# Reading a nanobody interface on a cherry receptor protein

The starting design is a 119-residue nanobody that sits against a short helix and the neighbouring loops and strand of its target, a putative LRR receptor-like serine/threonine-protein kinase from Prunus yedoensis var. nudiflora. All structures and binding outcomes here are predicted by a model, not measured.

The target sequence, possibly a single domain: MEFLGIVCGHQHKRVTVLDLQSRQLKGRLSPHIGNLSFVRTLHLQNNSFSSNIPQEIGHLFRLRKLDLGNSFFSGDIPVNISLCSSLEYLGLVGNNLSGKLPAEIGSLSMLQVLYARTI

The starting nanobody: QVQLVESGGGLVQAGGTLKLSCAASGSSIDDYVLAWYRQAPGKQRELVASILSDDSTAYADSVKGRFTISKDNAENTLYLRMNSLKPEDTAVYYCKALRIYPREGGGYWGQGTQVTVSS

Predicted starting complex, target first:
């Protein structure tokens, strides 16, 4: 885990809530985020990431809440976010994202809050 | 809040054509992710097609080339034109709307319309 240094012994894959909001985090969000297969809540808002949102976010099939707001993420919104079939909340505002919402977001049948602005 | 009412379902022979309508009331469909889902007996509800405010679309692989999703903002109505219908398309078809910029939350569902394709 590049910047995800939270270690629950050798079984950190069992983290269900990762709340790193407002921690002044910088750099790249590692593709290894997709290895946290038990995570249900991922709060990374209000940091200073300088990378794309990794496609591996789509591996988080238990994810219910994803907040990436105000964090300087760039590039396109990955289509693979539509694979997070349990997702109920998606926050993307306040970034440098260049893309449109992918229409595949319509497959997220559990999504109740979509906080995304045209940037 | 938006209320959604589907219509246009019925019995049709294989190879036939049907057009479903989803009339919306209570707010404009302009600001919603709009989708058609379907549920066959004993199966999970699945995405059929989705359309965003910028008219970008996505389709389930099983319906690509046969089904067309569209909307008419002046009539506040979502449509699904279904060509080359197969018995496997037999299901209850549901309209869904998810507001993109919610403070209120909310995915909204219609009550469904039955489509039966006979061989």

Numbering runs sequentially along each chain and follows no antibody scheme. Mutations are always in the binder.

The binder's framework residues Y37 and L47 meet the end of the target's A103–S107 helix, while V33 in CDR1 rests against target I105. In CDR2, S50, L52 and A58 gather around target A103, and D54 forms a salt bridge with target K100. CDR3 follows the target's V113–Y115 strand and its flanking loops: binder L98 and I100 lean on target L114, and binder G106 shares a backbone hydrogen bond with target Q112.

## 1. V33->L + S50->F

This pair is predicted to bind far worse than the start, which remains the incumbent, or best design so far. Binder V33 originally contacts target I105, and S50 hydrogen-bonds to the backbone of target A103. The mutant cannot be placed reliably. Larger side chains may crowd the helix, but neither mutation can be blamed alone.

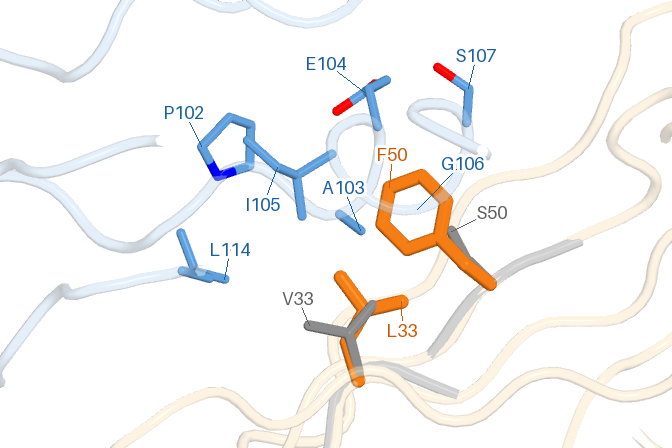
V33->L + S50->F laid onto the earlier pose near target A103 and I105, with old side chains gray, new ones orange and target residues blue. Dashes in these pictures mark polar contacts in a single prediction; the discussion ignores those that don't recur across predictions.

## 2. G106->D

Aspartate at this CDR3 position ranks far worse. The backbone hydrogen bond from binder G106 to target Q112 gives way to a faint contact. Glycine allows unusual backbone shapes, and the loop may rely on that freedom here.

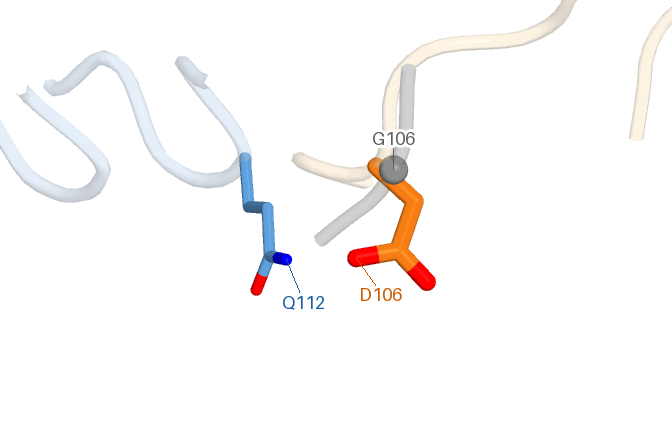
G106->D beside target Q112.

## 3. S56->I + I100->A

Together these are predicted to be severely damaging. Binder S56 only grazes target A103, whereas I100 lies against target L114. No dependable pose emerges for the mutant. Lost hydrophobic bulk at position 100 is a plausible cause, though the CDR2 mutation could contribute.

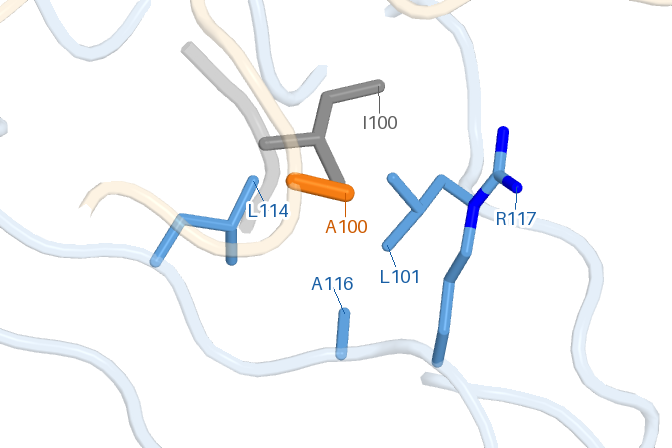
I100->A near target L101, L114, A116 and R117.

## 4. L98->F

The modelled interaction gets much weaker with phenylalanine. In CDR3, L98 nestles among target L111, Q112 and L114, but the mutant's placement is uncertain. Both side chains are hydrophobic, so the ring's size or shape probably fits poorly.

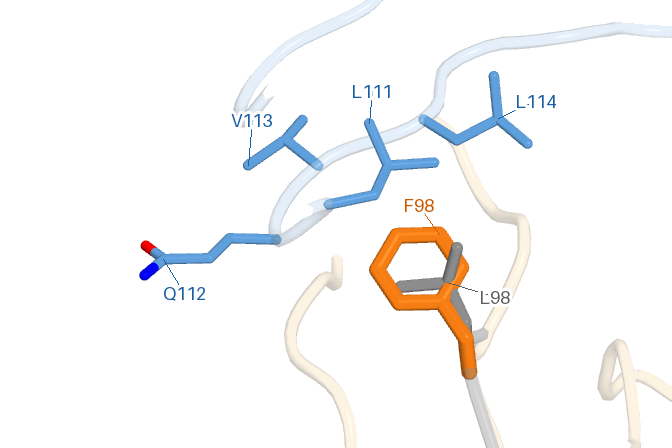
L98->F beside target L111 through L114.

## 5. L98->G

Glycine at the same position also ranks far worse. No side chain remains to cover target L111, Q112 and L114, and the model finds no convincing pose. With the phenylalanine result, this suggests a space that needs filling without crowding.

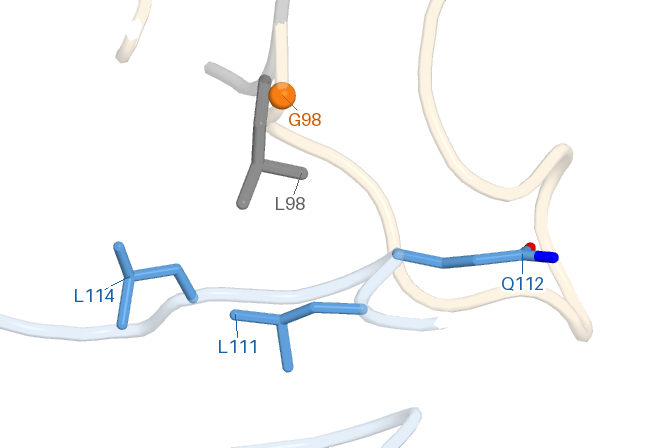
L98->G laid onto the earlier pose, with target L111, Q112 and L114.

## 6. A35->P + L98->P

The double proline design is predicted to bind far worse. Binder A35, in CDR1, only brushes target G106, while L98 supplies the packing just described. The new contacts cannot be read with confidence. Proline restricts the backbone and removes a hydrogen-bond donor, so either mutation might distort the nanobody.

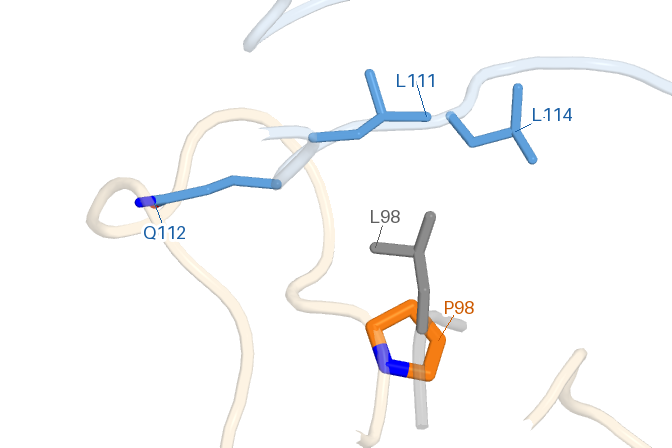
L98->P laid onto the earlier pose, near target L111, Q112 and L114.

## 7. P102->A

This CDR3 mutation is predicted to be advantageous, and the design becomes the incumbent. Binder P102 hardly reaches target L114, but A102 forms a backbone-to-backbone hydrogen bond with it. Binder R103 also gains packing and a hydrogen bond with target Y115. Alanine has the backbone NH that proline lacks, which may help the loop pair with the target strand.

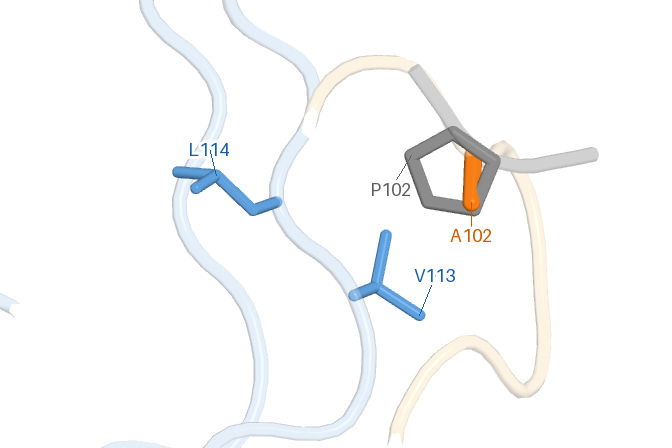
P102->A beside target V113 and L114.

## 8. G107->A

Added to P102->A, this mutation ranks better and is carried forward. Binder G107 skims target Q112, whereas A107 rests against it and makes a backbone hydrogen bond. Elsewhere, binder I100 gains contact with target L101, and binder K96 loses its bond to the backbone of target S109. The methyl group may both add packing and steady the loop.

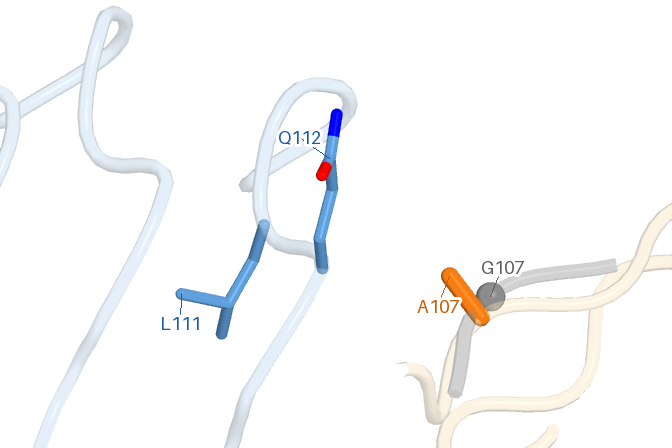
G107->A beside target L111 and Q112.

## 9. I100->D

Aspartate here is predicted to bind worse than the incumbent. Binder I100 contacts target L101 and shares a backbone bond with target A116. D100 instead lies against target L114, A116 and R117, bonding to the backbones of the last two. Meanwhile, binder Y101 loses its packing with target A116 and R117, and binder A102 loses its bond to target L114. The new polar contacts apparently do not repay these losses.

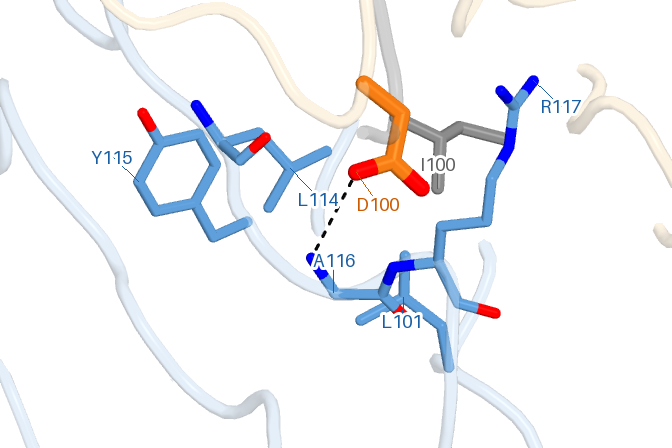
I100->D among target L101 and L114 through R117.

## 10. A102->E + G106->S

With this pair, the modelled interaction gets much weaker. Binder S106 keeps the backbone bond to target Q112, but E102 loses the one to target L114. Binder Y101 also slips off target A116, and binder R103 loses its hydrogen bond to target Y115. The contacts cast suspicion on glutamate, although its effect is not isolated.

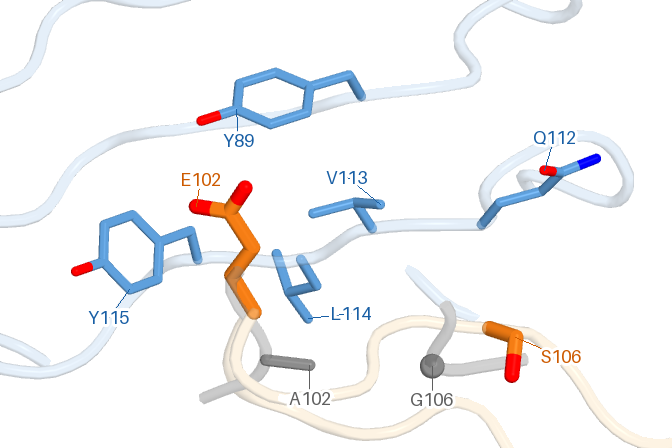
A102->E + G106->S near target Y89 and Q112 through Y115.

## 11. A102->G

Glycine at position 102 ranks worse. Its backbone bonds to target Y115 instead of L114, binder R103 loses its hold on Y115, and binder I100 leaves target L101. A backbone NH alone seems insufficient, and alanine may keep the loop better aligned than flexible glycine does.

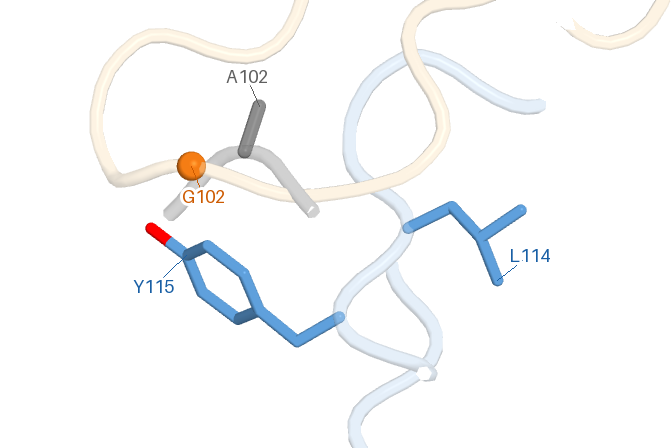
A102->G beside target L114 and Y115.

## 12. L98->T

Threonine is predicted to be severely damaging. Of leucine's target partners, L111, Q112 and L114, the shorter side chain keeps only L111. Binder K96 gains hydrogen bonds to the backbones of target S109 and L111, while binder Y101 loses contact with target A116. Once more, leucine's size and shape appear hard to replace.

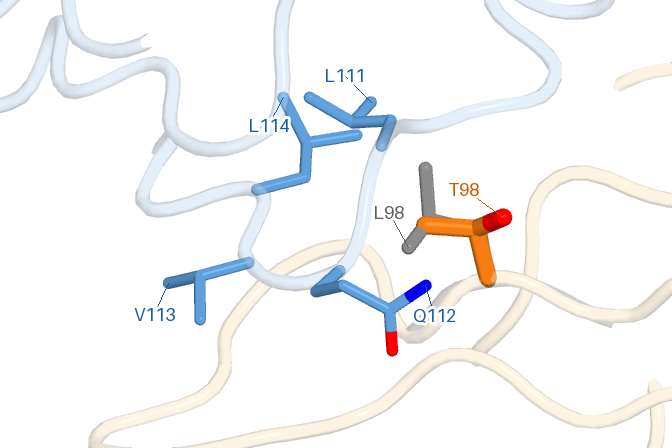
L98->T beside target L111 through L114.

## 13. L52->G

Removing this CDR2 side chain ranks far worse. Binder L52 covers target L101 and A103, which glycine scarcely meets. Binder V33, S50 and S53 pick up contacts in that patch, but binder L47 and A58 lose packing along the helix. The interface seems to shift around the gap without making up for it.

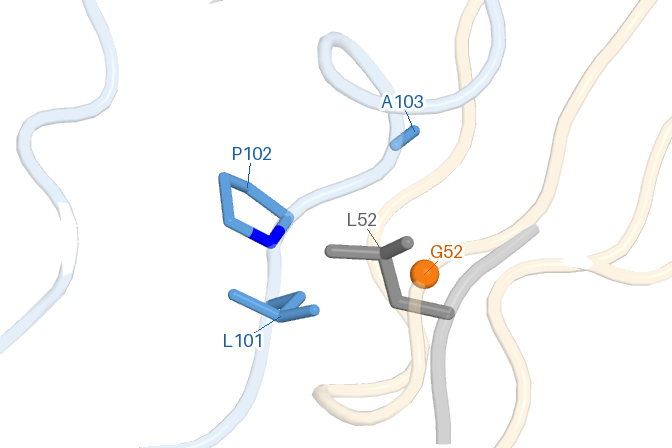
L52->G near target L101, P102 and A103, with the old binder laid onto the new pose.

## 14. L52->I + T57->W

This design is predicted to bind better and takes over as the incumbent. Binder I52 keeps leucine's contacts with target L101 and A103, and W57, like threonine, only grazes A103. Binder S56 gains a hydrogen bond to the backbone of target L101, while binder V33 loses contact with target I105. These changes do not clearly explain the gain, and neither mutation can take sole credit.

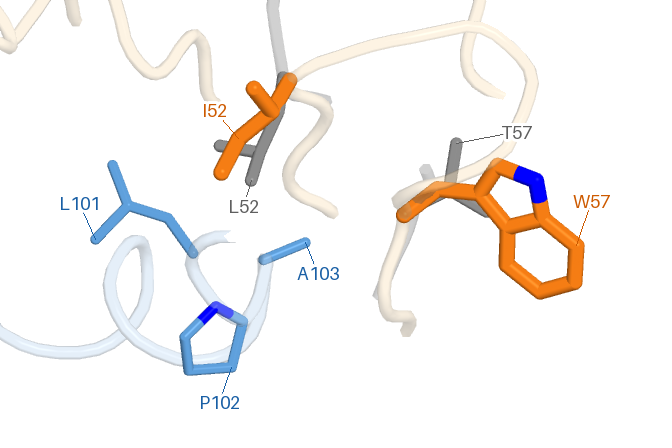
L52->I + T57->W beside target L101, P102 and A103.

## 15. I100->L

The modelled interaction gets weaker with leucine. In the incumbent, I100 sits against target L101 and T118, whereas L100 makes only glancing contacts. Binder V33 regains target I105, but binder S56 loses its bond to target L101, and binder Y101 leaves target V93. Since the two side chains are isomers, branching probably matters.

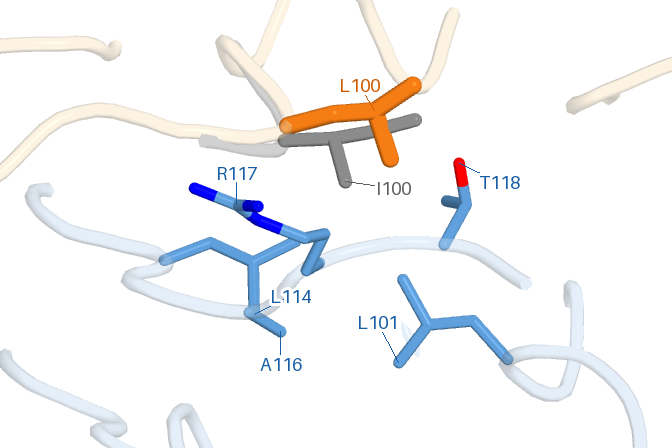
I100->L among target L101, L114, A116, R117 and T118.

## 16. D55->A

This mutation is predicted to be tolerated, ranking about the same, and the incumbent stays. Binder D55 makes the salt bridge to target K100 that D54 makes in the starting design. Alanine gives it up, suggesting that this charge pair contributes little.

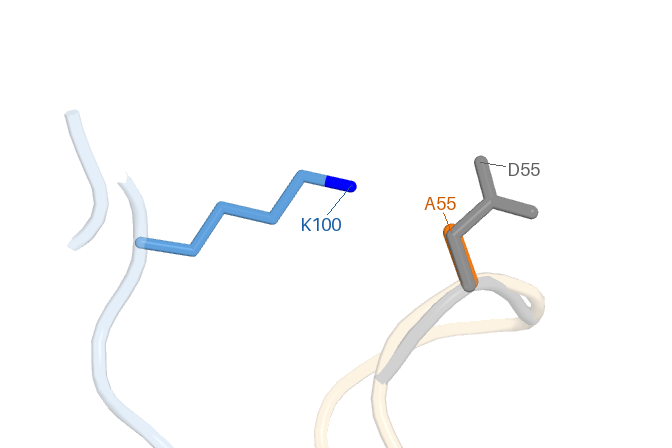
D55->A beside target K100.

## What this target wants from a binder

The best overall is design 14, carrying L52->I + T57->W + P102->A + G107->A. It ranks far better than the start, and its interface is confidently predicted.

Its sequence: QVQLVESGGGLVQAGGTLKLSCAASGSSIDDYVLAWYRQAPGKQRELVASIISDDSWAYADSVKGRFTISKDNAENTLYLRMNSLKPEDTAVYYCKALRIYAREGGAYWGQGTQVTVSS

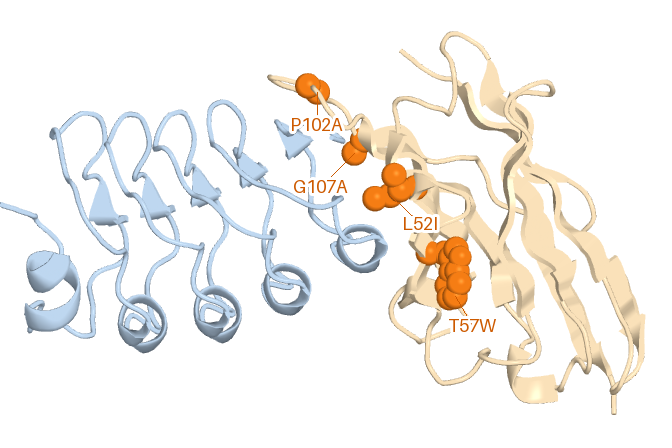
The final complex, with the target pale blue, the binder pale orange and side chains that differ from the start as orange spheres.

The predictions favor a CDR3 whose backbone pairs with target Q112 and L114, supported by alanine at binder positions 102 and 107 and glycine at 106. Alongside these, aromatic Y101 and long, polar R103 engage the region around target Y115.

They also favor closely fitted aliphatic side chains on the binder: leucine at 98, isoleucine at 100, and leucine or isoleucine at 52, the latter tested only with W57. Binder Y37, L47, S50 and A58 hold the target helix through packing and hydrogen bonds to its backbone, while the charge on binder D55 appears optional.

The predictions argue against resizing binder L98, stripping the side chain from position 52, putting proline or glycine at 102, and placing aspartate at 100 or 106. Enlarging positions 33 and 50 together is also disfavored, as is combining glutamate at 102 with serine at 106.